The target was a rhodanese domain-containing protein from Odontellaceae, possibly a single domain of it: MDLSSKEEVRKAASDPRVVFIDVRSHEEVSLKSLKRPYIHAPCVVTECNRLEEEGEKLVPEKDVPIVLFCRSGRRASKAKEVLQGMGYTNIFNAGGITDLDHLFED

The starting binder was a nanobody, numbered here sequentially rather than by an antibody scheme: QVQLQESGGGLVEAGGSLRLSCLGSGLNSNLLFMGWFRQAPGKEREFVASIRAKDGRLNYADSVKGRFTISRDNAKNTVYLQMSSLKPEDTAVYYCAGIFRGSPSVWGQGTQVTVSS

Backbone model:
């Protein structure tokens, strides 16, 4: 599992161009969602269909910081592989939404 | 079912060139990307280069742009990584990977590249 460090995620999250992508299921998002703007692109551990089909529409700029999160980071790791293959170069796996929320508490 | 086999690694002097090959067997229409990653001792595996299966679009890590070229020979089911202007920092085990829709990624066994100063 390819988790980024807290410092890498914090630096990416402070960039005004940052794109947050929630790769959890629709049900998970309906129960709890990030309190900042985000794109919802559901993945399972083996596939990320919306990112594959719509990723360039969703995130037109290939160099913007992208912060991926799910419940624990496993689905986000798959999403990172897919996005890297699509040419995105500035991608961070923040792990779970809870870990990401802690970065914003201060 | 899907298997990837790297070859072409070895010892090379700084400034030199080396070509890695990745032979794929059992590839299918769910293939999204073929790519190269590398891992140096004590470091995390990092992206090097990829080629998108459906249209051949290429992407490179900043650290290798202008020095490495990825290419694919569909008739031979082989992906290449042409490495030039090699630096000691390029020393790593290089892995070929296939990223698929609907199934886990498949990785080769790795091939060692050692760049001496």
């Amino acid at each position: 599992m390819d988790l980024s460090s807290k410092e890498e995620v914090r630096k990416a999250a402070s960039d005004p161009r940052v794109v947050f992508i929630d790769v959890r299921s629709h049900e998970e998002v309906s129960l709890k969602s990030l309190k900042r703007p985000y794109i919802h692109a559901p993945c399972v551990v083996t596939e990320c269909n919306r990112l594959e089909e719509e990723g360039e529409k969703l995130v037109p700029e290939k160099d913007v910081p992208i912060v991926l999160f799910c419940r624990s980071g496993r689905r986000a790791s798959k999403a990172k592989e897919v996005l890297q293959g699509m040419g995105y170069t500035n991608i961070f796996n923040a792990g779970g939404i809870t870990d990401l929320d802690h970065l914003f508490e201060d | 079912q899907v298997q990837l086999q790297e070859s072409g690694g070895g010892l090379v002097e700084a400034g030199g060139s080396l070509r890695l090959s990745c032979l794929g067997s059992g590839l299918n229409s769910n293939l999204l990307f073929m790519g190269w990653f590398r891992q140096a001792p004590g470091k995390e595996r990092e992206f090097v280069a990829s080629i998108r299966a459906k249209d051949g679009r290429l992407n490179y890590a900043d650290s290798v742009k202008g020095r490495f070229t990825i290419s694919r020979d569909n008739a031979k089911n082989t992906v290449y990584l042409q490495m030039s202007s090699l630096k000691p920092e390029d020393t790593a085990v290089y892995y070929c990977a296939g990223i698929f829709r609907g199934s886990p990624s498949v990785w080769g066994q790795g091939t060692q590249v050692t760049v001496s100063s």

The site on the target spanned two helical stretches, an acidic one bearing Glu52, Glu53 and Glu56 and another running through Glu81, Val82, Gln84, Gly85 and Met86, together with nearby loops. The nanobody laid Phe33 of CDR1 over Gly85 and Met86 and framework Phe47 against Gln84, while its Arg57 and Arg101 formed salt bridges with the acidic stretch. All structures and binding effects described here were computed from modelled interfaces, not measured. Each mutant was built on, and compared with, the best design so far, called the working design.

The first mutant had histidine in place of Arg52, a CDR2 residue with no steady target contact, and glutamine in place of Ile99, which lay in CDR3 against the target's Glu81. Carrying both, the binder was predicted to bind far worse than the starting design. No reliable pose emerged, and neither mutation could be blamed alone.

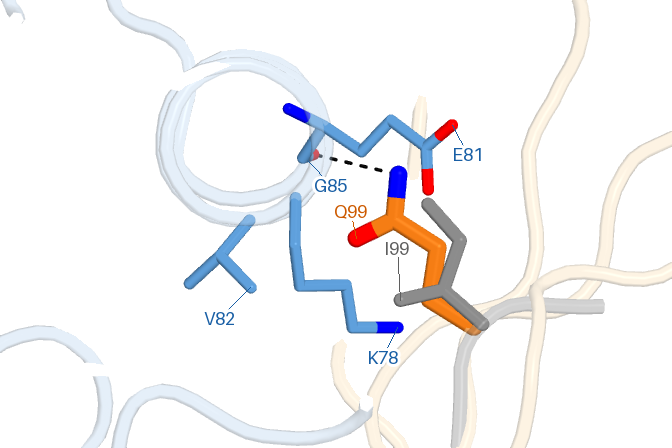
Glutamine in place of Ile99 near Lys78, Glu81, Val82 and Gly85, with the old side chain gray, the new one orange and target residues blue. In every panel, a dashed line is a polar contact in that particular model; the description keeps to bonds found in a majority of the models.

The next had only tryptophan in place of the unengaged Arg52. The predicted result was an improvement in binding, and this became the working design. Trp52 rested on the target's Gly85 and Met86 and hydrogen-bonded to the Gly85 backbone. The binder's Phe47 and Asn59 also reached Gly85, while Phe33 traded Met86 for Glu81. A largely nonpolar residue probably suited this uncharged patch better than arginine and let its neighbours settle.

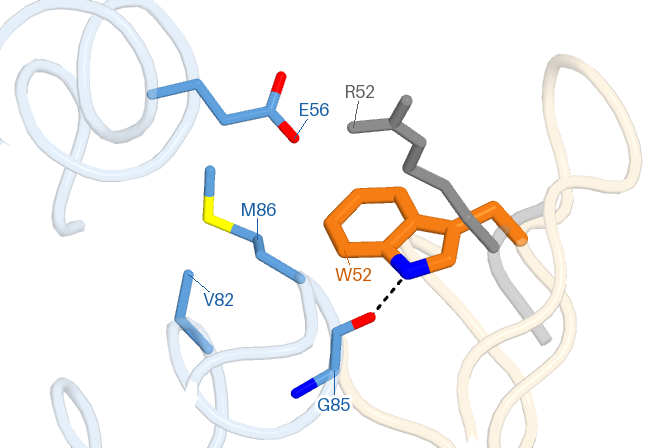
Tryptophan in place of Arg52, with the target's Glu56, Val82, Gly85 and Met86.

Threonine in place of Ser50 (CDR2) was paired with glutamine in place of Gly102 (CDR3). The serine had hydrogen-bonded to the target's Gly85 backbone, and the glycine's backbone to Thr46. By the model's reckoning, the pair was a large loss for binding. Both bonds survived, and Gln102 added one to the target's Glu47, but the binder's Phe33 left Glu81, Phe47 slid from Gly85 to Gly87, and Ser103 released Lys78. Extra bulk at either small position may have unsettled the fit.

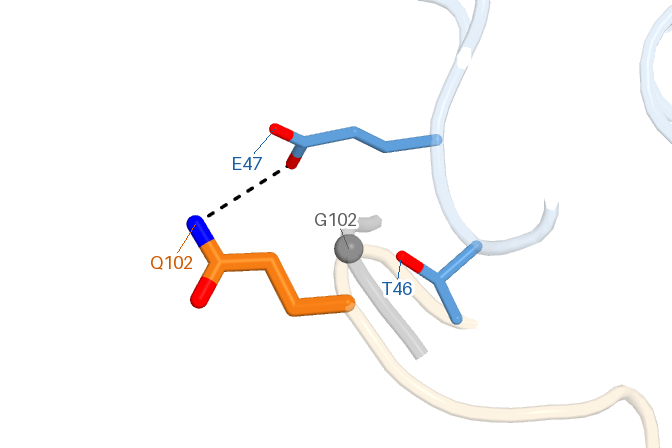
Glutamine in place of Gly102, with the target's Thr46 and Glu47.

Another mutant combined tyrosine in place of Ile99 with isoleucine in place of Arg101, both in CDR3. Ile99 had leaned on the target's Glu81, and Arg101 had made salt bridges with Glu47 and Glu52 and a hydrogen bond to Asn49. This binder was predicted to bind better and became the working design. In a shifted pose, Tyr99 hydrogen-bonded to the target's Lys78 and Glu81 and lay against Val82, while Ile101 met Glu53. The binder's Leu32 reached Met86, and framework Glu44 escaped the like charges of Asp2 and Glu8 to bond with the Met1 backbone. The new seating apparently outweighed the lost salt bridges, though the credit could not be divided.

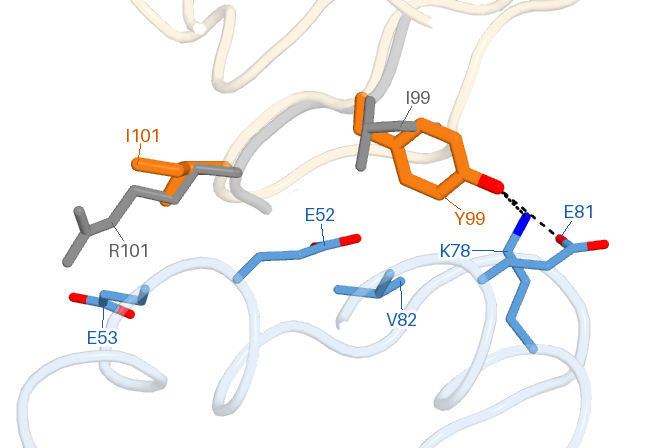
Tyrosine in place of Ile99 and isoleucine in place of Arg101, the old binder laid onto the new pose, with the target's Glu52, Glu53, Lys78, Glu81 and Val82.

Threonine in place of Asn28 altered a CDR1 residue with no lasting hold on the target. The expected result was essentially no change in binding, and the working design stood. Threonine made no steady contact either, which probably explained the indifference.

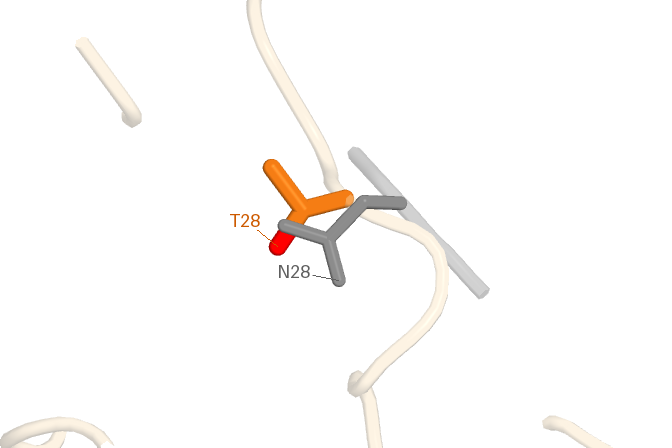
Threonine in place of Asn28, with no target residue near enough to draw.

Isoleucine in place of Leu32 came with glutamine in place of Tyr99. The CDR1 leucine had touched the target's Glu52 and Met86, and the tyrosine Lys78, Glu81 and Val82. In the calculation, this was a heavy loss for binding, and the complex could not be modelled with confidence. Glutamine at 99 had now featured in two such mutants, making it suspect, although it was never tested alone.

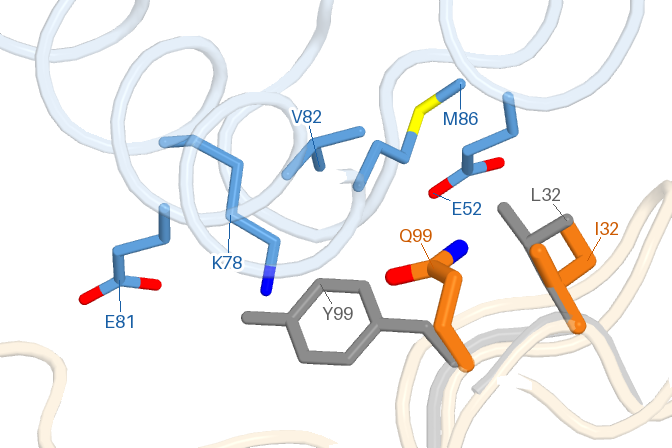
Glutamine in place of Tyr99 and isoleucine in place of Leu32, laid onto the earlier pose, with the target's Glu52, Lys78, Glu81, Val82 and Met86.

Asparagine in place of Ser50 and arginine in place of Pro104 followed. The serine had nestled against the target's Gly85, bonded to its backbone, and the CDR3 proline had rested on Thr46 and Glu47. With these mutations, the binder was predicted to bind much worse. It found no dependable pose, so crowding by either larger side chain remained a conjecture.

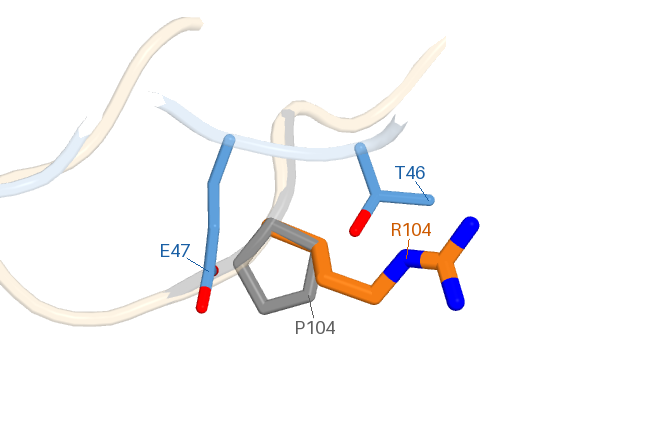
Arginine in place of Pro104, laid onto the earlier pose, with the target's Thr46 and Glu47.

The next mutant had isoleucine in place of Phe33, which covered the target's Val82, Gly85 and Met86, and glycine in place of Ser105, which bonded from CDR3 to Thr46 and Lys78. The computed result was a steep loss of binding, again without a trustworthy pose. A glycine exposes a flat spot on a helix, which a ring may cover better than a branched chain, but losing the serine hydroxyl could also have mattered.

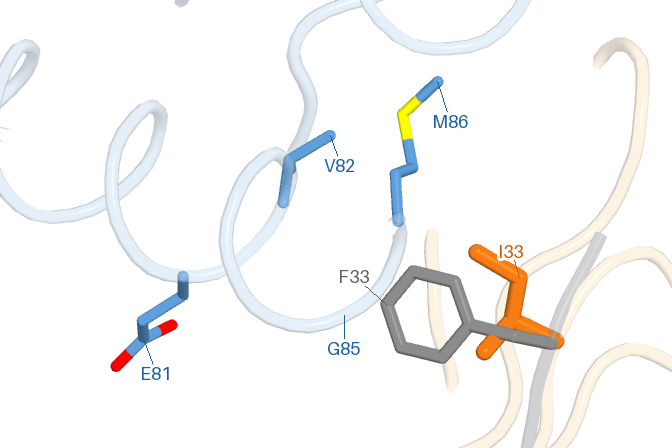
Isoleucine in place of Phe33, laid onto the earlier pose, with the target's Glu81, Val82, Gly85 and Met86.

Leucine in place of Trp52 removed a ring that by then lay against the target's Glu56 and Met86. As modelled, this was a gain for binding, and the mutant became the working design. Leu52 only grazed Gly85 and Met86, so the contacts did not explain the gain. Nonpolar character may have counted for more here than size.

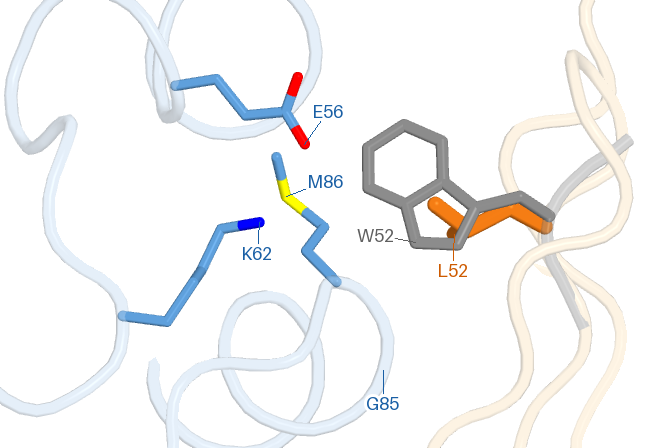
Leucine in place of Trp52, with the target's Glu56, Lys62, Gly85 and Met86.

Proline in place of Ser50, the partner of the target's Gly85, was joined by asparagine in place of Ile101, which lay on Glu52 and Glu53. Carrying the two, the binder was expected to bind far worse, and no convincing pose was found. Proline lacks a hydroxyl and can distort a strand, while asparagine offers less nonpolar surface, so either could have been responsible.

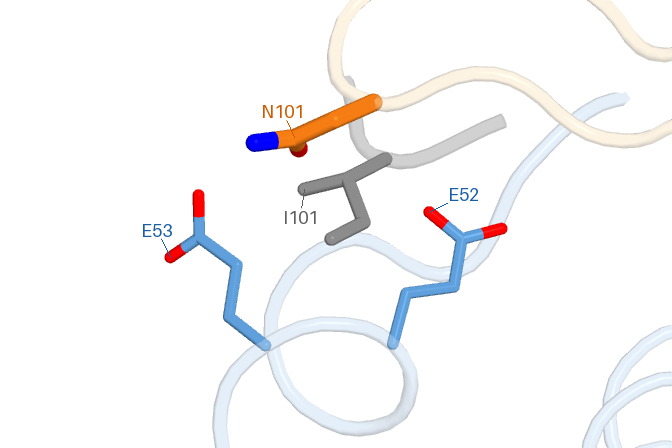
Asparagine in place of Ile101, laid onto the earlier pose, with the target's Glu52 and Glu53.

Tryptophan in place of Phe33 was then tried with leucine in place of Gly102. The phenylalanine had covered the target's Val82 and Gly85, and the glycine had brushed Glu47, Asn49 and Glu52. The predicted result was a large loss of binding. Trp33 stayed on Gly85 and bonded to the Val82 backbone, and the Leu102 backbone bonded to Asn49, but the binder's Tyr99 lost its bond to Lys78. One or both replacements may have been too bulky.

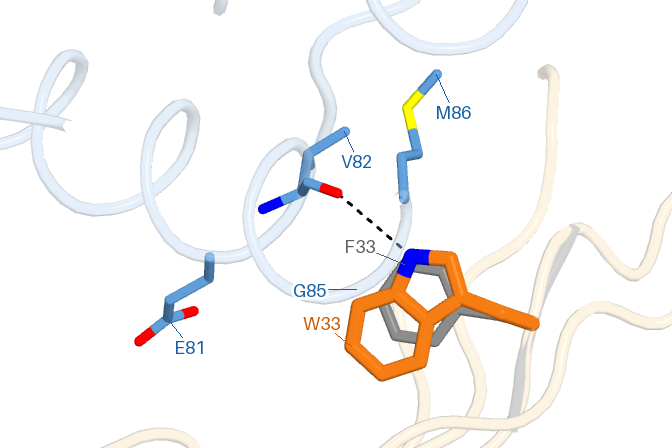
Tryptophan in place of Phe33, with the target's Glu81, Val82, Gly85 and Met86.

Phenylalanine in place of Leu32, which touched the target's Glu52 and Met86, accompanied glycine in place of Ser50, still bonded to Gly85. The model judged this a major loss for binding. Phe32 kept the leucine's partners, but Gly50 made no steady contact, and the binder's Phe33 and Tyr99 let go of Val82 and Lys78, respectively. The missing hydroxyl seemed the likelier cause.

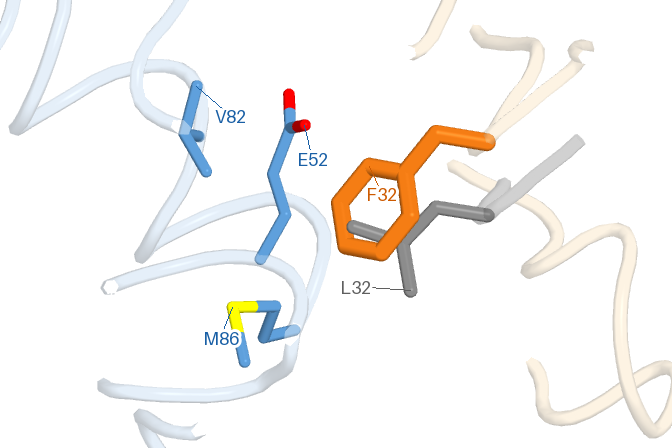
Phenylalanine in place of Leu32, with the target's Glu52, Val82 and Met86.

Serine in place of Pro104 changed a residue that rested on the target's Thr46. This binder was predicted to bind much like the working design, which was retained. Ser104 only skimmed Thr46 and Glu47, and the binder's Tyr99 lost its bond to Lys78, suggesting that neither that bond nor the proline ring was essential.

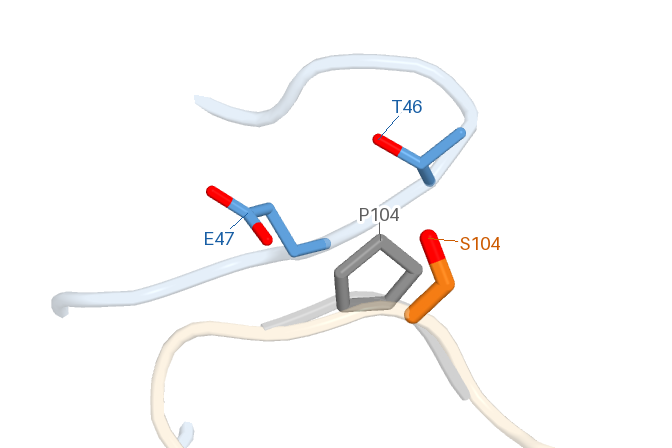
Serine in place of Pro104, with the target's Thr46 and Glu47.

Arginine in place of Tyr99 was combined with glycine in place of Pro104. The tyrosine had bonded to the target's Lys78 and Glu81 and touched Val82, while the proline lay on Thr46. The computed result was an improvement in binding, giving a new working design. Arg99 kept Val82, bonded to the Thr46 backbone and formed a salt bridge with Glu52. Gly104 scarcely met Thr46, and the binder's Ser103 and Ser105 lost bonds to Glu47 and Lys78. A long cation reaching the acidic helix was a plausible cause, but a more flexible loop may have shared in it.

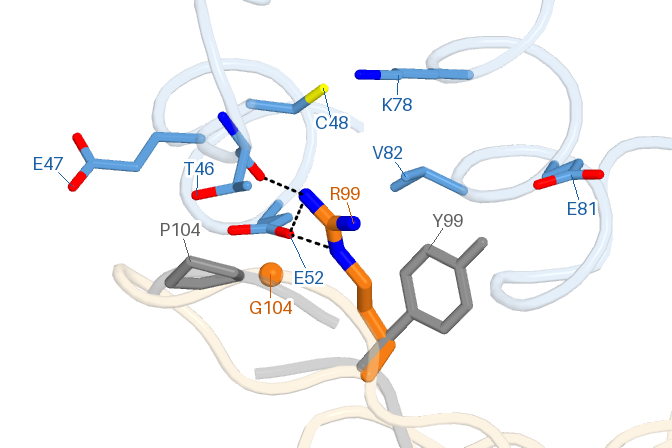
Arginine in place of Tyr99 and glycine in place of Pro104, with the target's Thr46, Glu47, Cys48, Glu52, Lys78, Glu81 and Val82.

Glycine in place of Ser50 was next made alone, removing the side chain that touched and hydrogen-bonded to the target's Gly85. By prediction, it was a severe loss for binding. Gly50 had no stable contact, and the binder's Leu32, Phe33 and Glu44 lost Met86, Val82 and Met1, respectively. The serine thus appeared to anchor much of the surrounding interface.

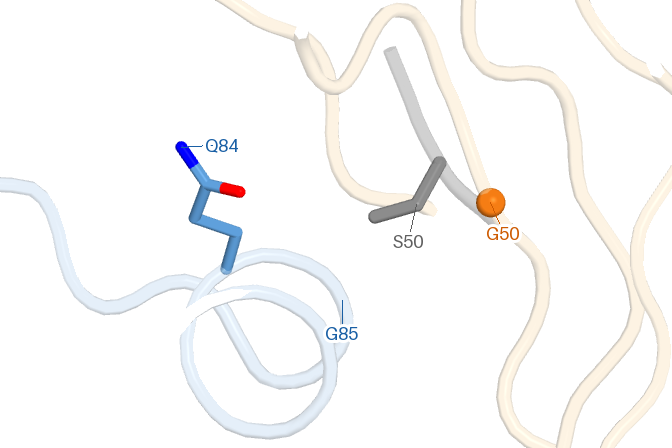
Glycine in place of Ser50, with the target's Gln84 and Gly85.

Tyrosine in place of Phe100 added a hydroxyl to a CDR3 ring that hardly touched the target's Glu52. Carrying it, the binder was expected to bind about as well as the working design, which was kept. The Gly102 backbone gained a bond to Glu52, but Tyr100 remained peripheral, probably leaving its hydroxyl little to do.

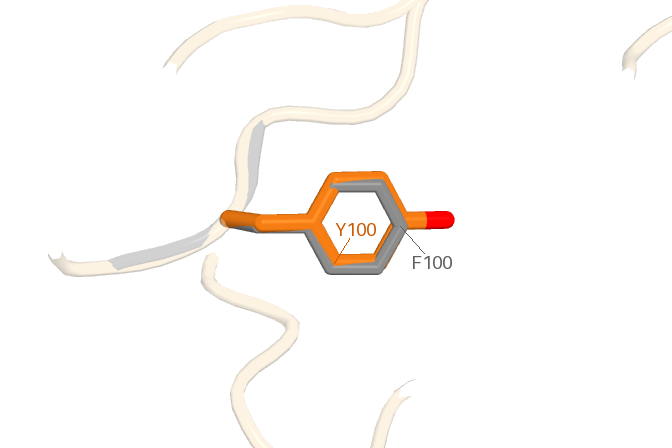
Tyrosine in place of Phe100, with no target residue near enough to draw.

The best design overall carried leucine in place of Arg52, arginine in place of Ile99, isoleucine in place of Arg101 and glycine in place of Pro104. Its interface was modelled with confidence, and it was predicted to bind far better than the start.

Its sequence was: QVQLQESGGGLVEAGGSLRLSCLGSGLNSNLLFMGWFRQAPGKEREFVASILAKDGRLNYADSVKGRFTISRDNAKNTVYLQMSSLKPEDTAVYYCAGRFIGSGSVWGQGTQVTVSS

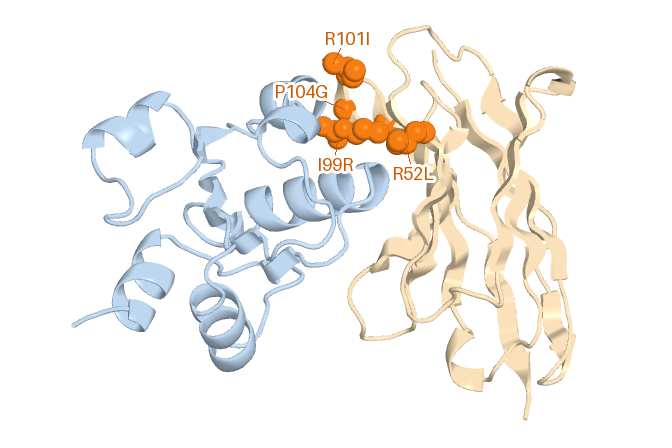
The final complex, with the target pale blue, the binder pale orange and side chains differing from the start as orange spheres.

The predictions favored a close fit around the target's Gly85. The binder's Ser50 and Asn59 hydrogen-bonded to that backbone, Phe33 and Phe47 covered it, and Leu32 spanned Glu52 and Met86, with leucine preferred nearby at 52. Framework Phe37, Arg45 and Trp107 gathered around the target's Glu81, the arginine in a salt bridge. Facing the acidic helix, the favored CDR3 combined a long cation at 99, a nonpolar side chain at 101, glycine at 102 and a small residue at 104. Positions 28 and 100 tolerated conservative changes. The clearest thing to avoid was replacing Ser50, since every mutant that did so fared far worse. Glutamine at 99, bulk at 102 and substitutes for Leu32 or Phe33 were also disfavored, though only in combination with other mutations.